# Side-chain swaps in an antibody Fv against a DUF2383 domain-containing protein

The target was a DUF2383 domain-containing protein from Chitinophaga: MQQGKTAAVLEDLIKINNDRIEGYEKAMKQAEDEDLKMLFGRMLEESRQYTEELNRLPGSQSDDGEKDTTMAGKIYRTWMDVKVSFGGADRHSILASCEFGEDAAQKSYRQALEQDLPEDVRTVVARQQAALKASHDKIRHLRDIEAVNK

The starting Fv, numbered sequentially along each chain, was: VH: EVQLVESGGGLVQPGGSLRLSCAASGFDFSSDWMNWVRQAPGKGLEWVGEIVNKQGSYTTHYAESVKGRFTISRDDSKNSLYLQMNSLKTEDTAVYYCARVNLSLSPDLFSVYPFDPWGQGTTVTVSS VL: DIVMTQTPLSLSVTPGQPASISCKSSQSLLDHFGKNFFNWVLQKPGQSPQRLIYEASKRSSGVPDRFSGSGSGTDFTLKISRVEAEDVGVYYCMQNRNNTTFGQGTKLEIK

A model of the two together, with the target as the first chain:
């Protein structure tokens, strides 16, 4: 696989994790519930660790100054749009916004694993995808509990 | 031993500013959430606000009565919590306490041990 | 804001007799996992506050077993089975489910 294709894929995943961090920072500021604040802190740390892991992979060396106006940036900015779309600050609205953003992260990791990646890169990305799936399912479960209890 | 010590209280005129400090020792300060609570003379306890840890991006929350005037910050390298108070009013006169919220490191997301310990307090008097 | 309402606001007790303090919250403090985000705090004369009870019924380290907490959801009670002179002070209920709010306090005095 060409280094340029691997670098582009890794940059896309770094951007989706940075968007996830930004989304949960906004969710954290809106949340008043203790359990949500604790959960969102763990989600933030998860994506920070993944960004560090991705930056250490072979072929990840790209100029961070090229952050704006990329196709990847456009595709992976759904977390920002989700907050505007839902508007609410109650428990259910916050969780629904987070779940919608989690769907975007799942899509990005699925698309990355469809590429022809070096085996060591693929192993790391697949592990991150599995962990993010568990995180996604937890947010969905909490949202669904809130929908029933409304 | 787990200890919290507040400082920086004093007399200040309405509209003035004051910065309080809370020095922590005997525990892993960087992992815990911290709170400010105040008590006006002869009155009950009133929550001022919180700051979470680095994991939560140091997010702060405030009581409505102080929002926009007070700022909570922390410096984990100095084991210190701060309260910046601006545009002070006479109703801000109180003893100010810092208090720890200890978080369990277990896989249980909801293990929270709130408000233990409390500091000894520092007195702020806002008087013209 | 979750409002915490204590009754009584003042209590005068003969040593050795029981005491009971009630606290009601304007919203449920019980989460989906059965945890109550409810606490009792004591401030003795001239001292800083100290936590007595967390999670509605769990005693903090060093708190005598004559103190017991009970209740769930919106209704909570602190009981002292036999009041001692050292128990004088102001008792506050406190919720930590949605930010933090305190009750008005209940002053316990010895007759």

Every structure and binding verdict here was predicted by modelling, and none was measured.

## VH E50Y

Binding-wise, the VH E50Y candidate was predicted to be severely impaired relative to the starting design, our template. In CDR-H2, VH Glu50 had formed a salt bridge with target Lys37 while sitting near the like-charged target Glu34. Tyrosine removed the charge and added a bulky ring. This candidate could not be placed reliably on the target, so we can only suspect the missing bridge.

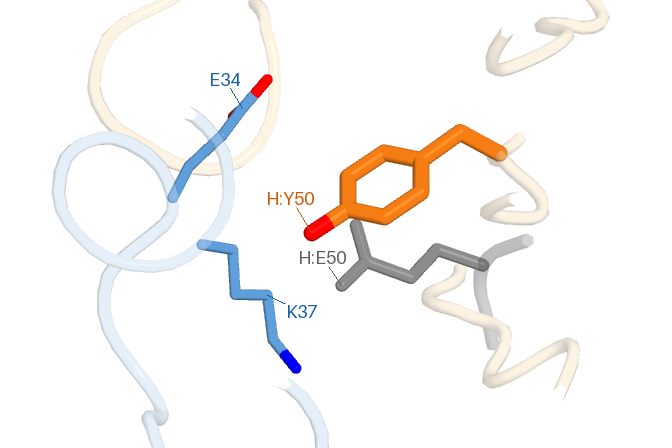
VH E50Y is shown with the old side chain in gray, the new one in orange, and target Glu34 and Lys37 in blue. Throughout, dashed lines are the polar contacts of just the one model drawn; the discussion ignores those that don't recur across predictions.

## VH F110M

VH F110M, when compared with the template, produced tighter predicted binding. In CDR-H3, phenylalanine had rested against target Asp35, and methionine did the same. A flexible side chain may have fitted beside that acid more comfortably than a rigid ring, but the contacts did not explain the gain. This candidate became the template.

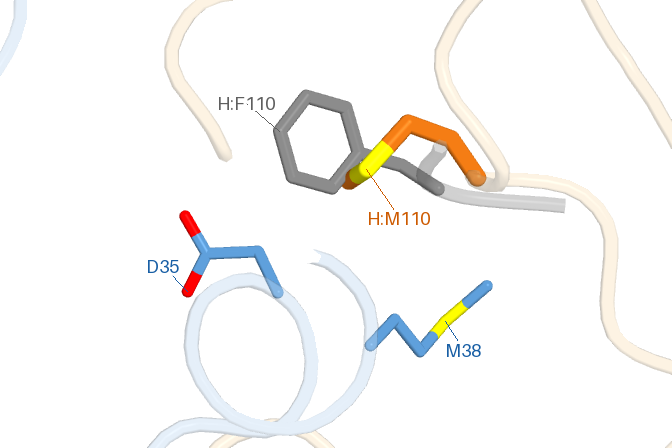
VH F110M is shown beside target Asp35 and Met38.

## VL R97K

Introduced into this template, VL R97K was a major setback for modelled binding. In CDR-L3, VL Arg97 had made a backbone-to-backbone hydrogen bond with target Glu34 and lain close to the like-charged target Arg91. Lysine kept the bond and shed the close approach, which sounds harmless. The contacts left this loss unexplained, and arginine stayed.

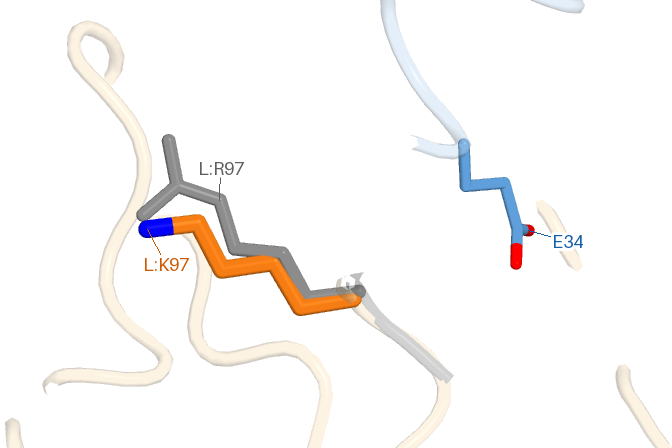
VL R97K is shown with target Glu34.

## VH W33R

For VH W33R, the computed binding verdict was strongly unfavorable. The CDR-H1 tryptophan had lain against target Lys37 and Met38. Arginine traded that packing for a salt bridge with target Glu34, and brought its positive charge close to target Lys37. Nearby, VH Glu50 no longer crowded target Glu34, but VL Asn99 lost its hydrogen bond to target Lys37. Apparently the new bridge could not make up for disturbing the surroundings of that lysine.

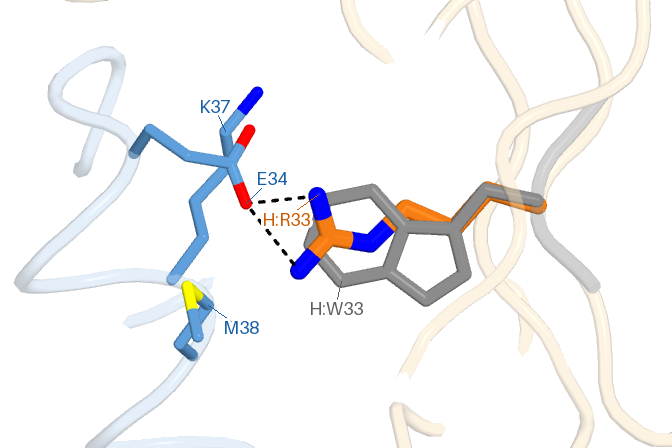
VH W33R is shown among target Glu34, Lys37 and Met38.

## VH G56W

Adding VH G56W to the template was expected to make binding much weaker. In CDR-H2, VH Gly56 had only grazed target Met28, Gly41 and Leu44. Tryptophan pressed against target Met28, Met38 and Gly41 and hydrogen-bonded to the backbone of target Lys37.

Its neighbors paid for those contacts. VH Lys54 lost its backbone hydrogen bond to target Arg48, VH Gln55 came off target Gly41, and VH His61 came off target Lys37. The large ring probably pushed the loop out of position.

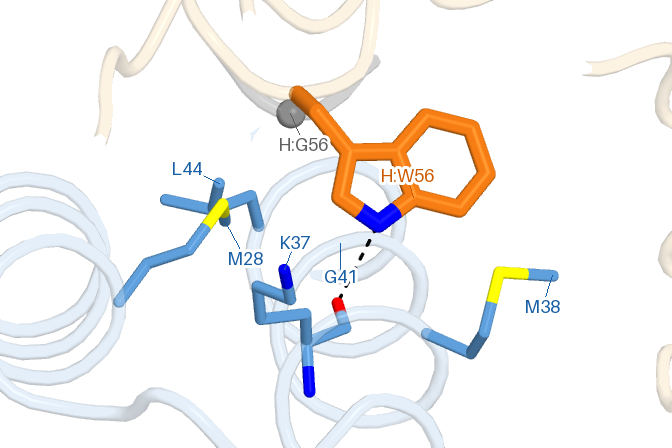
VH G56W is shown with target Met28, Lys37, Met38, Gly41 and Leu44.

## VH G56F

In predicted binding, the VH G56F candidate was badly impaired. Phenylalanine put another ring where glycine had made only glancing contact, and no trustworthy arrangement of the complex emerged. Together, the two aromatic swaps suggested that this spot had little room, or that the loop depended on glycine's backbone freedom.

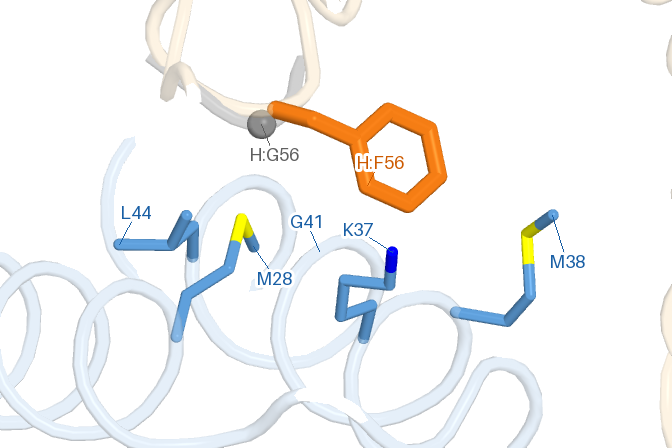
VH G56F is shown with target Met28, Lys37, Met38, Gly41 and Leu44.

## VH Q55S

Compared with the template, VH Q55S produced far looser modelled binding. In CDR-H2, VH Gln55 had stretched across target Gly41 and Glu45 while its backbone hydrogen-bonded to target Arg48. Serine preserved the backbone bond but lost the packing. A glycine leaves an open patch on a helix, and serine was probably too short to cover it.

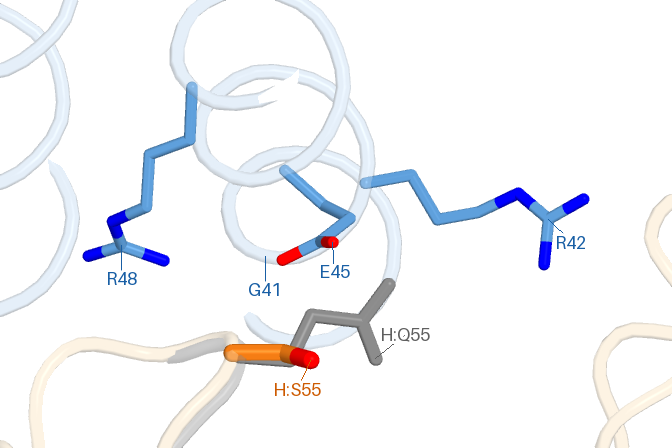
VH Q55S is shown against target Gly41, Arg42, Glu45 and Arg48.

## VH Q55E

Introduced at the same position, VH Q55E was a roughly neutral swap for predicted binding. Glutamate, close to glutamine in shape, kept both the packing against target Gly41 and Glu45 and the backbone bond to target Arg48. Its charge was tolerated even beside an acid, suggesting that reach mattered more than charge here. The template kept glutamine.

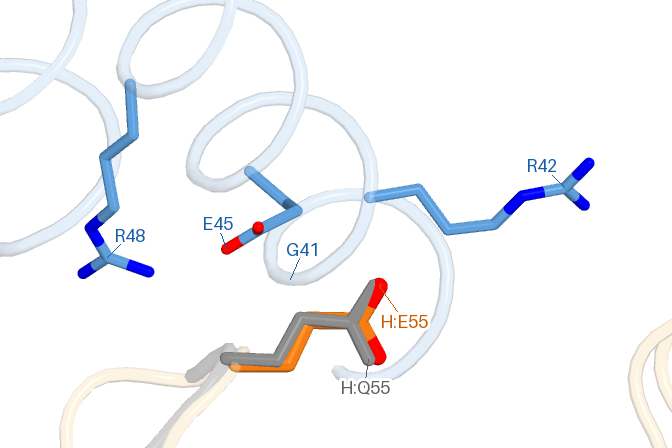
VH Q55E is shown against target Gly41, Arg42, Glu45 and Arg48.

## VL N98G

For VL N98G, the modelled binding verdict was sharply unfavorable. In CDR-L3, VL Asn98 had leaned on target Glu32 and hydrogen-bonded to target Asp33, both in an acidic loop. Glycine has no side chain for either job and may also have loosened CDR-L3. With no dependable model of the complex, that remained an inference.

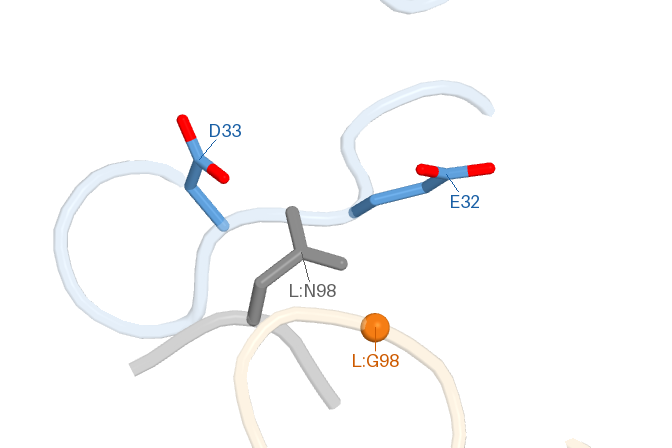
VL N98G is shown beside target Glu32 and Asp33.

## VH Q55A

Adding VH Q55A was predicted to make binding far weaker. Alanine retained glutamine's contact with target Glu45 and the backbone bond to target Arg48, but fell short of target Gly41. So both short residues missed that glycine and fared poorly, while both long ones covered it. This pointed to the patch over target Gly41 as the contact worth keeping.

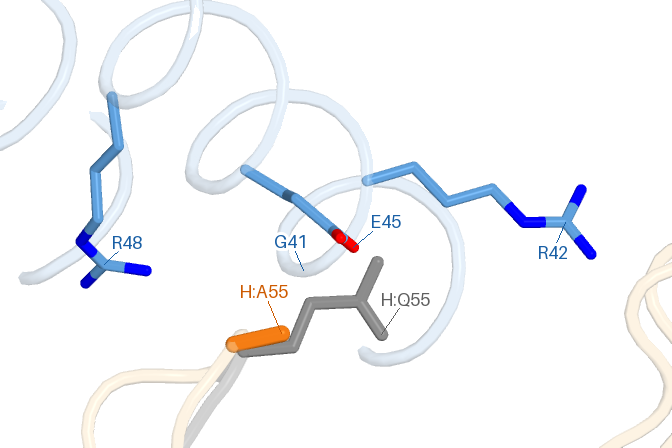
VH Q55A is shown against target Gly41, Arg42, Glu45 and Arg48.

## VH E50A

Binding-wise, the VH E50A candidate was computed to be heavily impaired. Alanine removed the carboxylate that had paired with target Lys37, and the resulting structure was too uncertain to read. Since a small residue did as poorly as the large tyrosine, bulk alone seemed an unlikely cause. The lost salt bridge fitted both results.

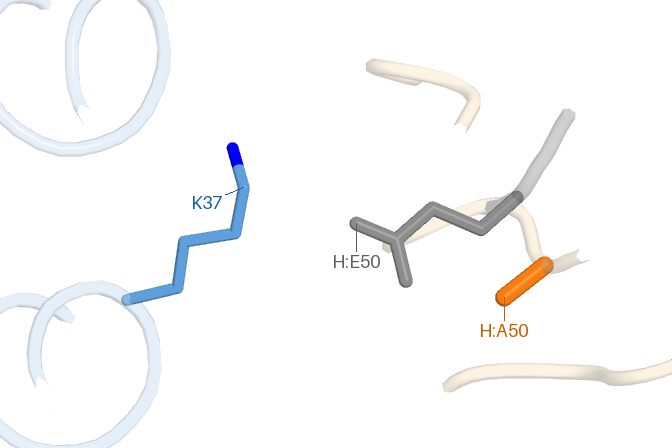
VH E50A is shown with target Lys37.

## VL N99L

VL N99L, set against the template, produced tighter computed binding. Like the asparagine before it in CDR-L3, leucine rested on target Glu32 and shared a backbone-to-backbone hydrogen bond with it. The hydrogen bond to target Lys37 disappeared, as did the packing of VH His61 against that lysine.

Those losses did not explain an improvement. Perhaps leucine was easier to bury than an amide against the carbon stem of the glutamate. The swap joined VH F110M in the template.

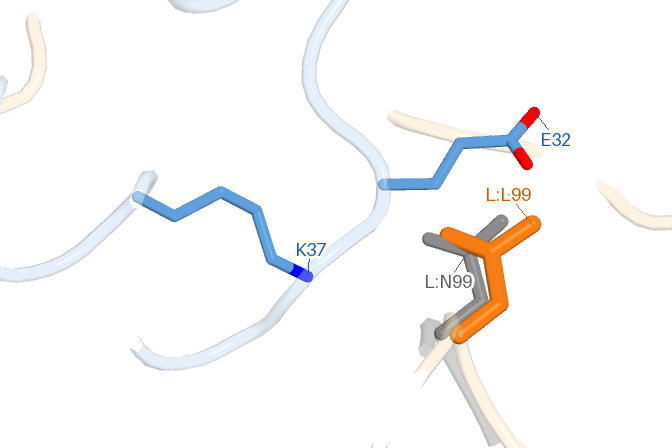
VL N99L is shown with target Glu32 and Lys37.

## VL F37K

Introduced into that template, VL F37K was an improvement for predicted binding. In CDR-L1, phenylalanine had simply lain against target Glu34, whereas lysine formed a salt bridge with it. Elsewhere, VL Arg97 gained a salt bridge with target Asp33, and VL His32 exchanged a hydrogen bond to target Asn149 for packing against target Leu142. Better charge matching along this acidic stretch was the likely benefit, and the swap was carried forward.

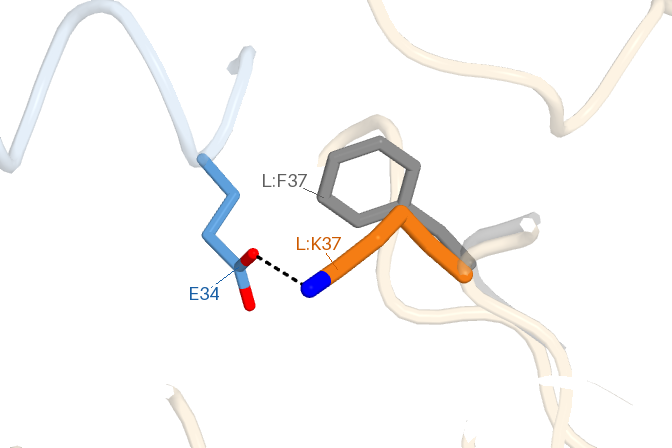
VL F37K is shown beside target Glu34.

## VH S57R

For VH S57R, the predicted binding verdict was very unfavorable. The small CDR-H2 serine had nestled against target Glu25 and hydrogen-bonded to both it and target Arg48. With arginine, the Fv sat differently on the target, and the new side chain met target Arg127 instead. A long, positive residue probably could not fit the original niche beside target Arg48.

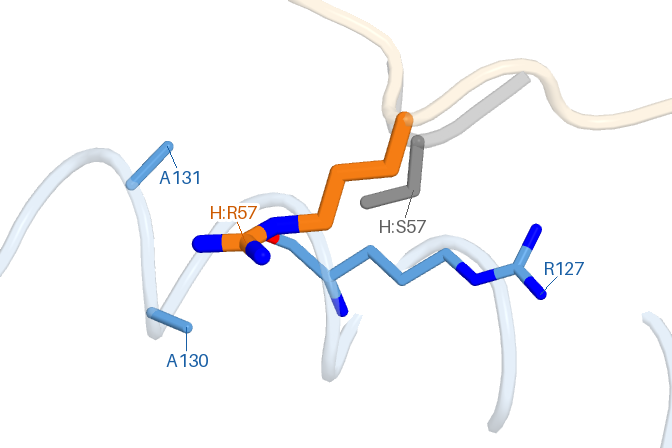
VH S57R is shown with target Arg127, Ala130 and Ala131, with the old binder laid onto the new pose.

## VL F33I

Adding VL F33I was expected to leave binding about the same. In CDR-L1, phenylalanine had merely brushed target Asp35, and isoleucine found no lasting contact. Next door, VL His32 gained packing and a hydrogen bond with target Asp35, without an evident net benefit. The position seemed peripheral, and the template kept phenylalanine.

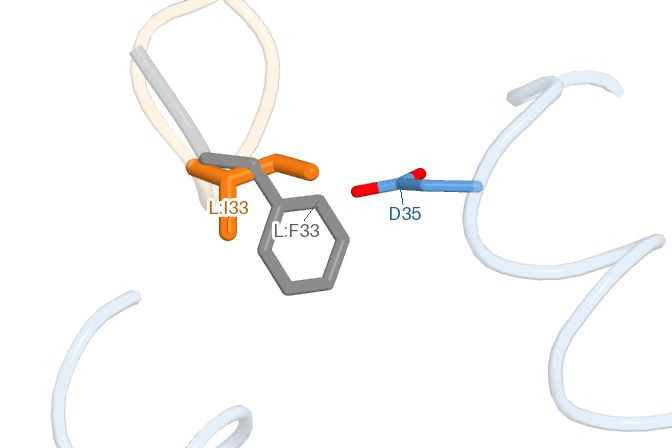
VL F33I is shown with target Asp35.

## VH F110M, VL N99L and VL F37K together

The best candidate carried these three swaps. It had a confidently modelled interface and ranked far above the starting design in predicted binding.

Its sequence was: VH: EVQLVESGGGLVQPGGSLRLSCAASGFDFSSDWMNWVRQAPGKGLEWVGEIVNKQGSYTTHYAESVKGRFTISRDDSKNSLYLQMNSLKTEDTAVYYCARVNLSLSPDLMSVYPFDPWGQGTTVTVSS VL: DIVMTQTPLSLSVTPGQPASISCKSSQSLLDHFGKNKFNWVLQKPGQSPQRLIYEASKRSSGVPDRFSGSGSGTDFTLKISRVEAEDVGVYYCMQNRNLTTFGQGTKLEIK

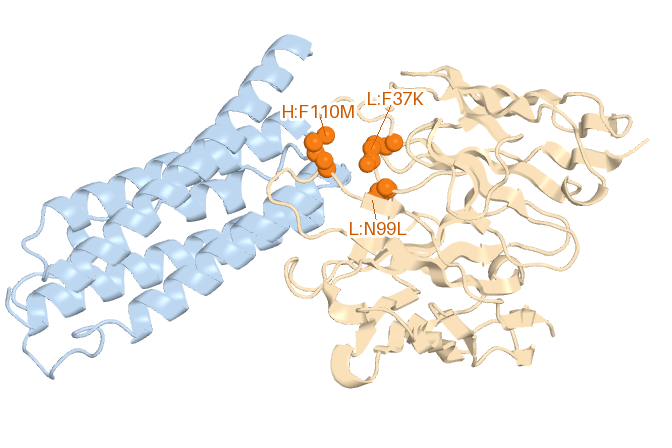
The whole final complex is shown with the target in pale blue, the binder in pale orange, and the side chains from VH F110M, VL N99L and VL F37K as orange spheres.

So what did this target want from a binder? Along its acidic stretch, Glu32 to Glu34, the predictions favored positive and polar partners: lysine at VL 37, arginine at VL 97 and asparagine at VL 98. They also preferred leucine at VL 99 against target Glu32, and methionine over phenylalanine at VH 110.

On the helices, they favored an acid at VH 50 to pair with target Lys37, and tryptophan at VH 33 to cover that lysine and target Met38. CDR-H2 did best with glutamine or glutamate at VH 55 reaching target Gly41, glycine at VH 56, and a small serine at VH 57 bonding to target Glu25 and Arg48.

The predictions argued against aromatic rings at VH 56, arginine at VH 33 or VH 57, lysine at VL 97, removing the acid at VH 50, and trimming VH 55 or VL 98.